# Mutating a nanobody against multiubiquitin

The target is multiubiquitin from Bradyrhizobium canariense.

Target sequence, possibly one domain of the protein: MNVSVADRSGPAEIFELEIEGRAVAWGHPTITTEEIARLGGWDPAQGVIMVDRENTERTLNPGERIEIKPGLGFGKRIRWKRG

Starting nanobody, numbered sequentially along the chain: QVQLQESGGGLVQPGGSLRLSCAASGSISSLSAMGWYRQDPGKGRELVALIYSNGFTDYAGSVKGRFTISRDNAKNTVYLEMSSLKPEDTAVYYCNAVRLSAGGRFEFFWGQGTQVTVSS

Structure prediction before any mutation:
């Protein structure tokens, strides 16, 4: 019984991404804004932010397709902060 | 330490149906996802369906609308209901499980595979 991903099959098996600080497995090399929100458990209409290795944030557009790369993180867009 | 036991493969005519089962045992409390991949002769494994711990399901485009993945949490078993089967669905189907290990890395487990053949 294998304990890890079948290296023989190449990298298309399972991709890793971070949603709200938690590692999440994903079965495709790309993911959309809406898929990120659903995996994270929130309404896509609230929106998704993406943070790269340099800690640059941006809000993803509806329907945007993101190539999964190491160092990307995703989270729920917060509409306002306590003031 | 995760054991995956597959069943339900076989020979079926085009348009037919099959149900695959995969029971997980061992250290399964932290599995993040379970599902199915398949491998055509001469190609790598491709995703068929995954079901995540929060209940979200994902399918390859080629099987959407024809295949349904489900999970029985009491039995730690996932099922793949395959309908409207086509010759191009012929493949070895592998059960897959994904665990988040203590170091924050994913571990992947595979069954031995079950042959599905769609031929007249």

Every structure and binding effect described here is a computational prediction, not a measurement.

1. Problem: The nanobody's Phe108, in the CDR3 loop, has no assignable contacts because the starting design cannot be placed reliably on the target. Summarise the binding consequence of p.Phe108Lys. Solution: Predicted binding is essentially unaltered. The variant is equally hard to place, and the starting design remains the running best.

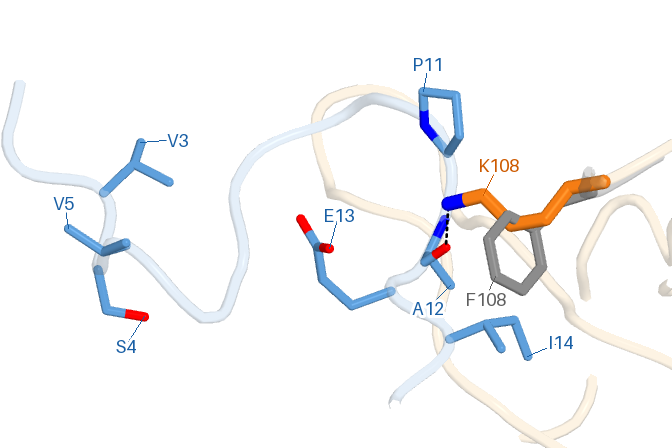
Mutation p.Phe108Lys (old side chain gray, new orange), with target residues including Pro11, Ala12 and Ile14 in blue. These views use one predicted model apiece and draw its polar contacts as dashes; some don't hold up in repeat predictions, and the text doesn't count them.

2. Problem: Would p.Phe108Glu, at the same position, be a step backward for this binder? Solution: Yes, predicted binding worsens. Since lysine is tolerated, negative charge may be the difficulty, though there is no dependable structure to check.

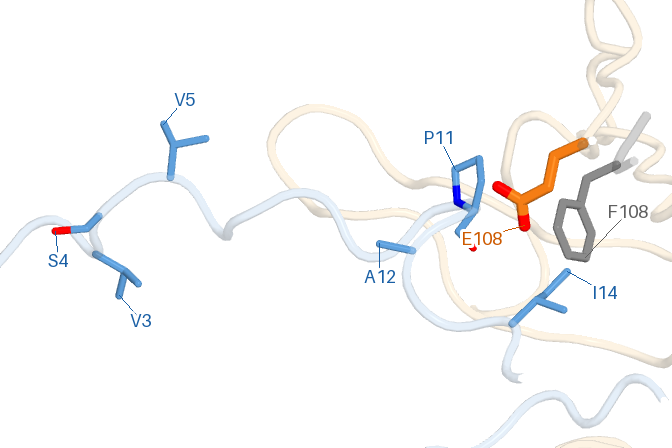
Mutation p.Phe108Glu, with target residues including Pro11, Ala12 and Ile14.

3. Problem: The partners of Phe106 in CDR3 are also uncertain. Should I expect p.Phe106Tyr to boost binding? Solution: No, expect a decline. The complex stays unresolved, so contacts cannot explain the cost of the added hydroxyl.

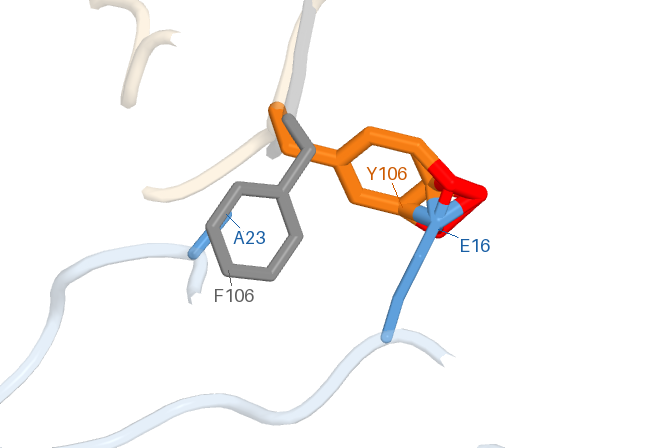
Mutation p.Phe106Tyr, with the old binder laid onto the new pose beside target Glu16 and Ala23.

4. Problem: Asp58 in CDR2 has no established contacts. Compared with the running best, does p.Asp58Glu improve binding? Solution: No, modelled binding declines. Lengthening the side chain while keeping its charge leaves the placement uncertain.

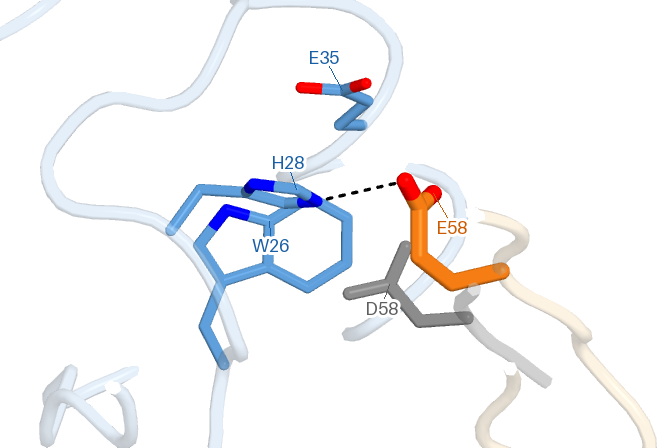
Mutation p.Asp58Glu, with target Trp26, His28 and Glu35.

5. Problem: Mutation p.Phe106Lys swaps a CDR3 ring with unknown partners for a flexible, positive side chain. Should I worry about binding? Solution: No, the prediction leaves it about the same. No trustworthy arrangement emerges to show why.

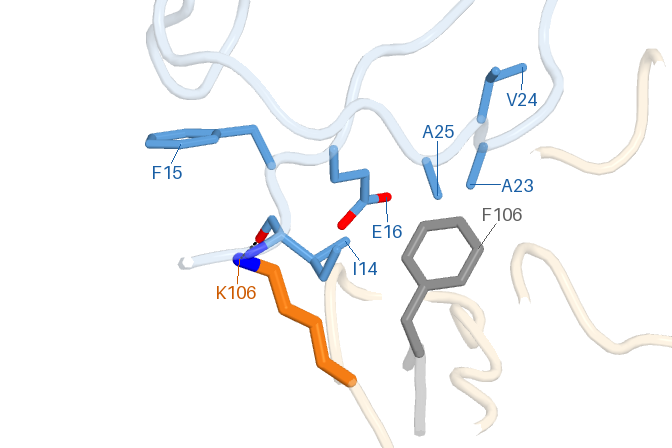
Mutation p.Phe106Lys, with target Ile14 to Glu16 and Ala23 to Ala25.

6. Problem: Sort p.Asp58Leu, at a CDR2 position whose contacts are still undefined, into stronger binder, weaker binder or no change. Solution: Weaker binder, by prediction. The pose remains doubtful, and simply removing the charge appears not to help.

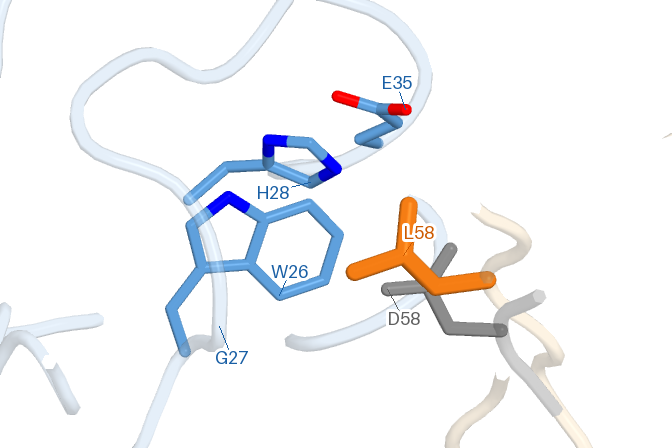
Mutation p.Asp58Leu, with target Trp26, Gly27, His28 and Glu35.

7. Problem: What Val98 in CDR3 touches is unclear. Summarise the binding consequence of p.Val98Asp. Solution: Reduced binding is predicted. A charge may be unwelcome in place of this small hydrophobic group, but no reliable complex supports that guess.

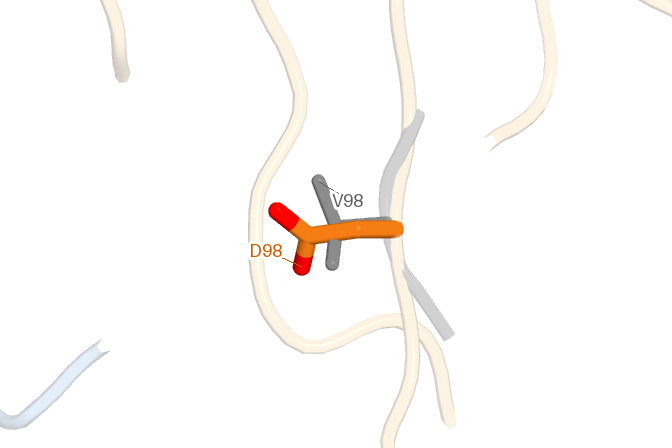
Mutation p.Val98Asp, with the old binder laid onto the new pose and no target residue close enough to draw.

8. Problem: Tyr52 in CDR2 likewise has no defined partners. Would p.Tyr52Leu be a step backward? Solution: Yes, computed binding worsens. The ring or its hydroxyl may matter, although the uncertain placement cannot say which.

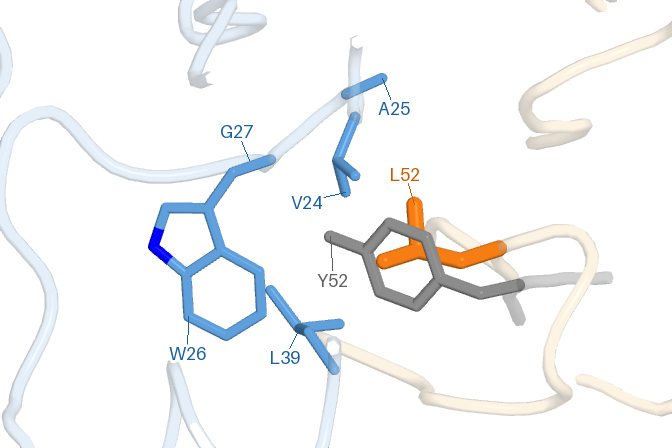
Mutation p.Tyr52Leu, with target Val24 to Gly27 and Leu39.

9. Problem: The running best is still the starting design, with the contacts of its Asp58 unresolved. Should I expect p.Asp58Thr to boost binding? Solution: Yes, a boost is predicted, and this becomes the running best. The nanobody now takes a definite position, with Thr58 lying against target Trp26 and His28 and hydrogen bonding to that histidine. Threonine probably fits because it is compact, neutral and carries a hydroxyl, a combination that aspartate, glutamate and leucine all lack.

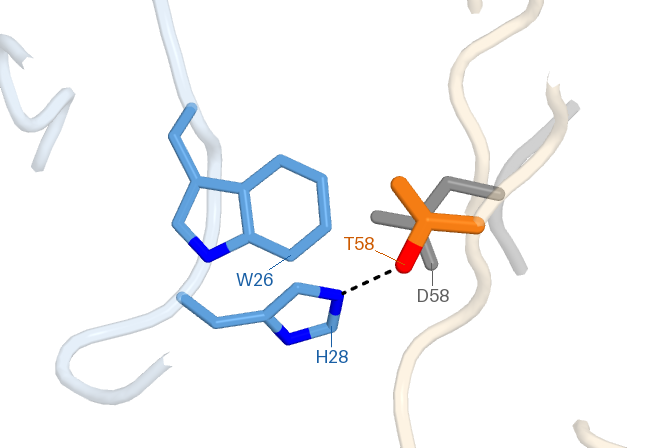
Mutation p.Asp58Thr, with target Trp26 and His28.

10. Problem: Phe56 in CDR2 rests against target Trp26 and the target helix at Glu35, Arg38 and Leu39. Compared with the running best, does p.Phe56Leu improve binding? Solution: No, predicted binding declines sharply. The complex loses its clear arrangement, suggesting that leucine cannot span strand and helix as the broad ring does.

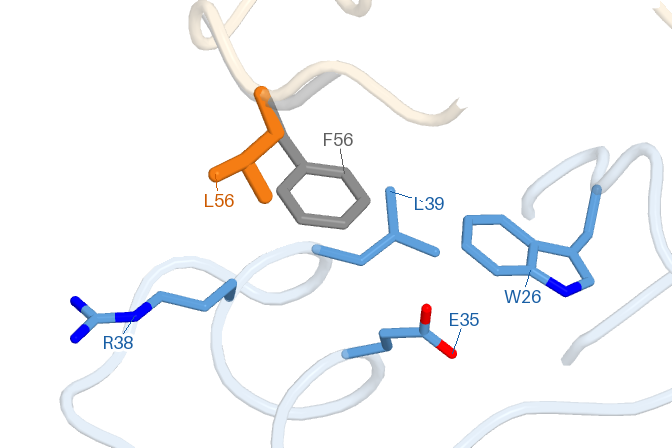
The p.Phe56Leu variant laid onto the earlier pose, with target Trp26, Glu35, Arg38 and Leu39.

11. Problem: Leu50 in CDR2 only grazes target Gly27. Should I worry about what p.Leu50Thr does to binding? Solution: No, it is predicted to enhance it, and it joins p.Asp58Thr in the running best. Thr50 makes no persistent target contact. Target His28 loses its packing with binder Thr58 and its hydrogen bond to the backbone of binder Tyr59, while binder Phe108 leaves target Ala25. These losses do not explain the gain.

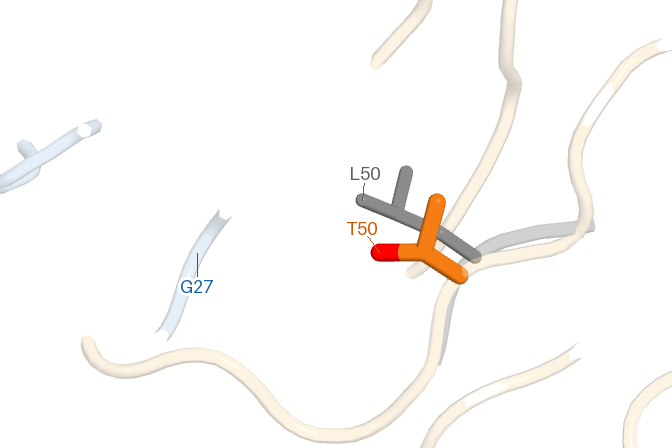
Mutation p.Leu50Thr, with target Gly27.

12. Problem: Binder Phe106 now sits against target Ala6 and the target's strand residues Glu16, Ala23, Val24 and Ala25. Sort p.Phe106Tyr on this background into stronger binder, weaker binder or no change. Solution: A much weaker binder is predicted, with no settled position. The direction matches round 3, perhaps because a hydroxyl is costly to bury on this largely nonpolar patch.

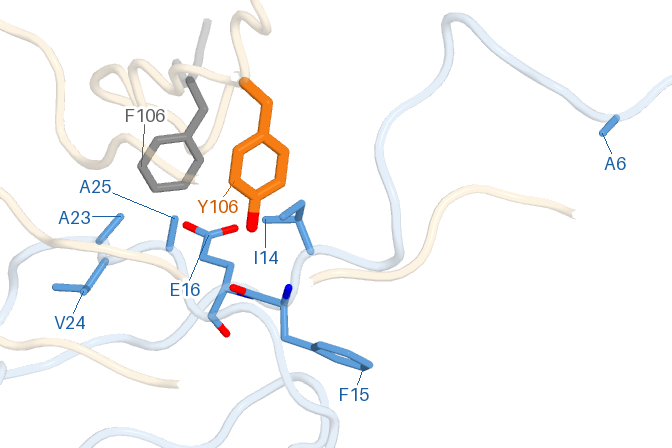
Mutation p.Phe106Tyr, with target residues including Ala6, Glu16 and Ala23 to Ala25.

13. Problem: Asn54 in CDR2 hydrogen bonds to the backbone of target Arg38 and Leu39. Summarise the binding consequence of p.Asn54Gln. Solution: Greatly reduced binding is predicted, and the placement becomes unreliable. Backbone partners have little freedom to move, so an extra methylene probably pushes the amide out of register.

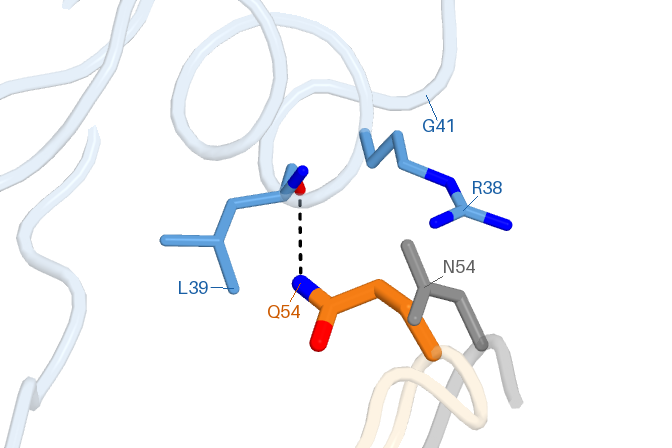
Mutation p.Asn54Gln, with target Arg38, Leu39 and Gly41.

14. Problem: Tyr59 in CDR2 just brushes target His28. Would p.Tyr59Val be a step backward? Solution: Yes, modelled binding worsens greatly. Val59 holds no lasting contact, binder Leu47 parts from target His28, and binder Tyr52 loses its hydrogen bond to the backbone of target Ala25. Tyr59 may therefore help to position other binder residues.

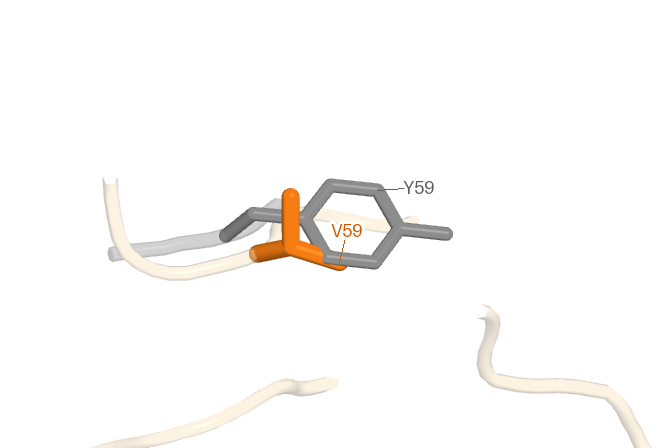
Mutation p.Tyr59Val, with no target residue close enough to draw.

15. Problem: Binder Phe106 covers target Ala6, Glu16 and Ala23 to Ala25. Should I expect p.Phe106Val to boost binding? Solution: No, expect a steep decline. The nanobody no longer settles convincingly. Valine is hydrophobic, but may be too short to reach across the patch.

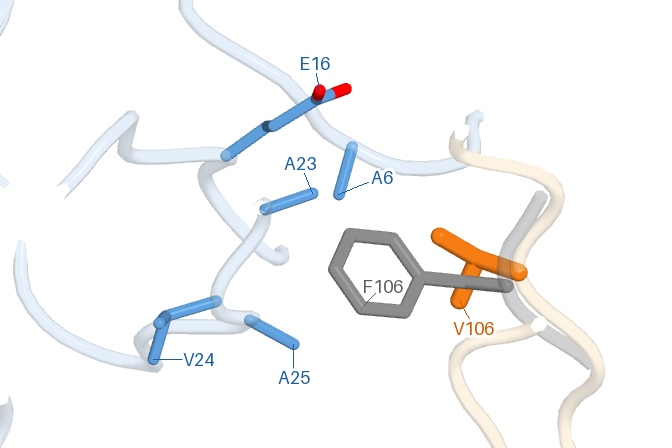
The p.Phe106Val variant laid onto the earlier pose, with target Ala6, Glu16 and Ala23 to Ala25.

16. Problem: Leu100 in CDR3 touches target Ala23. Compared with the running best, does p.Leu100Phe improve binding? Solution: No, computed binding falls a long way. Phe100 touches the same alanine, so the contacts do not account for the drop. The larger ring might crowd its own loop.

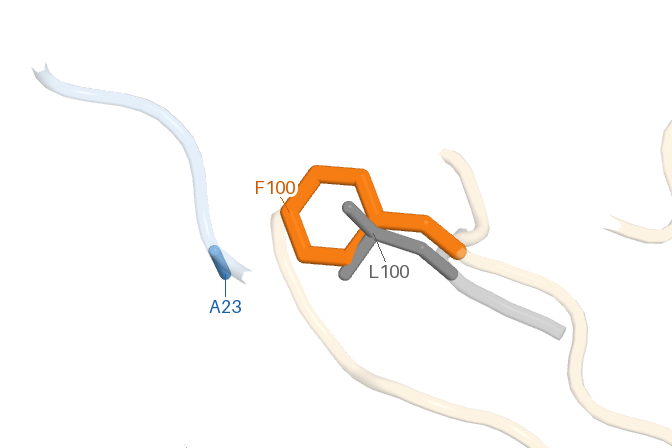
Mutation p.Leu100Phe, with target Ala23.

17. Problem: Binder Phe56 bridges target Trp26, Glu35, Arg38 and Leu39. Should I worry about what p.Phe56Gly does to binding? Solution: Yes, binding is predicted to worsen severely, and the complex becomes ill defined. Glycine removes the side chain and loosens the backbone. Together with round 10, this suggests that the ring acts as an anchor.

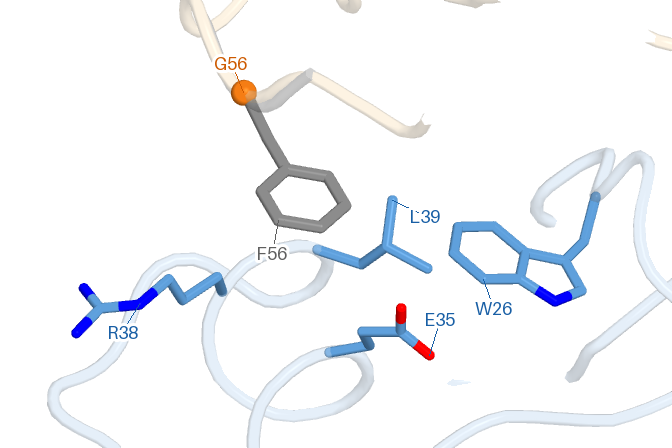
The p.Phe56Gly variant laid onto the earlier pose, with target Trp26, Glu35, Arg38 and Leu39.

18. Problem: Binder Phe106 still lies across target Ala6, Glu16 and Ala23 to Ala25. Sort p.Phe106Asp into stronger binder, weaker binder or no change. Solution: A far weaker binder in the prediction, without a dependable pose. Aspartate likely gives up hydrophobic packing and brings a repelling charge near target Glu16.

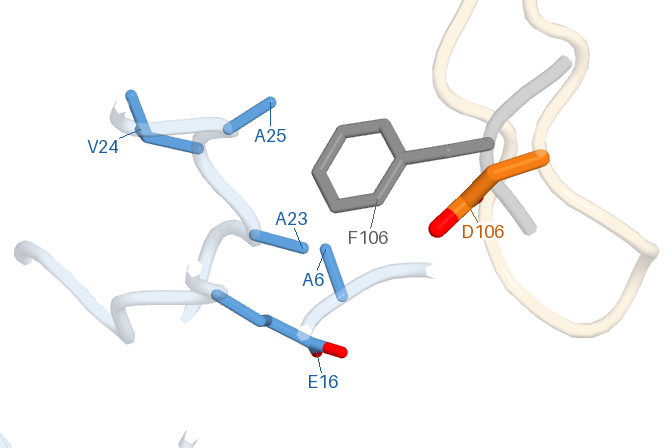
The p.Phe106Asp variant laid onto the earlier pose, with target Ala6, Glu16 and Ala23 to Ala25.

19. Problem: With binder Phe106 on that same patch, summarise the binding consequence of p.Phe106Leu. Solution: Enhanced binding is predicted, and the mutation enters the running best. Leu106 keeps target Glu16 and Ala23 to Ala25 but releases Ala6. Binder Val98 and Phe108 gain contact with target Ala25, while binder Leu100 leaves target Ala23. Leucine plausibly offers more nonpolar reach than valine, yet lets its neighbours approach more closely than phenylalanine does.

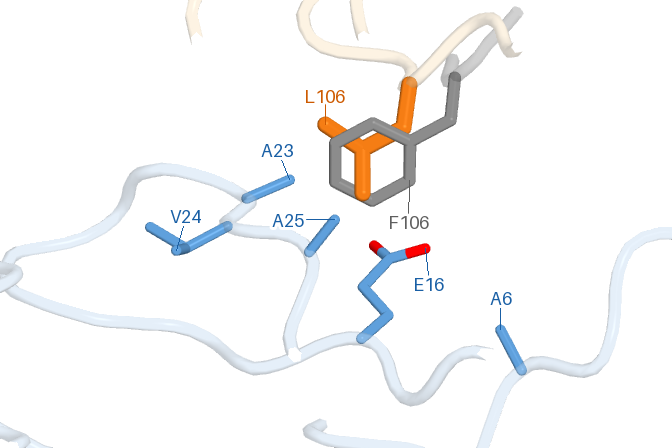
Mutation p.Phe106Leu, with target Ala6, Glu16 and Ala23 to Ala25.

The best design overall carries p.Leu50Thr/p.Asp58Thr/p.Phe106Leu. It is predicted to bind far better than the starting nanobody, and its interface is modelled with confidence.

Final sequence: QVQLQESGGGLVQPGGSLRLSCAASGSISSLSAMGWYRQDPGKGRELVATIYSNGFTTYAGSVKGRFTISRDNAKNTVYLEMSSLKPEDTAVYYCNAVRLSAGGRLEFFWGQGTQVTVSS

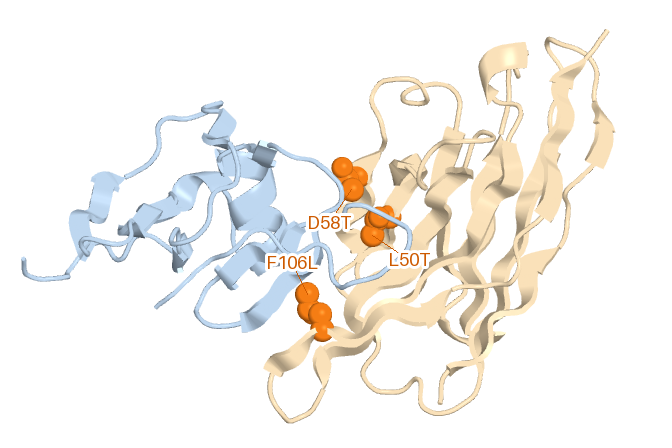
The final complex, with the target pale blue, the binder pale orange and the side chains that differ from the start as orange spheres.

The predictions favor a binder that covers the target strand from Ala23 to Trp26 and the surfaces on either side. In CDR2, they favor an aromatic ring at 56, between target Trp26 and the helix, and a small, neutral hydrogen bonding residue, threonine, at 58 beside target His28. Binder Asn54 and Tyr52 are worth keeping for their hydrogen bonds to the target backbone, at Arg38 and Ala25 respectively. Threonine is preferred to leucine at 50, and tyrosine to valine at 59, although neither position makes much direct contact.

In CDR3, the predictions favor a medium-sized hydrophobic side chain, leucine, at 106, which joins binder Val98 and Phe108 around target Ala25. The framework contributes too, though no round tests it: binder Tyr37, Arg45 and Trp110 between them cover target Pro11, Ala12 and Ile14, while binder Leu47 meets target Gly27 and His28.

The predictions discourage acidic residues at binder positions 58, 98, 106 and 108, leucine at 52 or 58, and loss of the ring at 56. They also warn against assuming that a similar side chain is safe: glutamine at 54, phenylalanine at 100 and tyrosine or valine at 106 each bring a large predicted loss once the nanobody has a defined position on the target.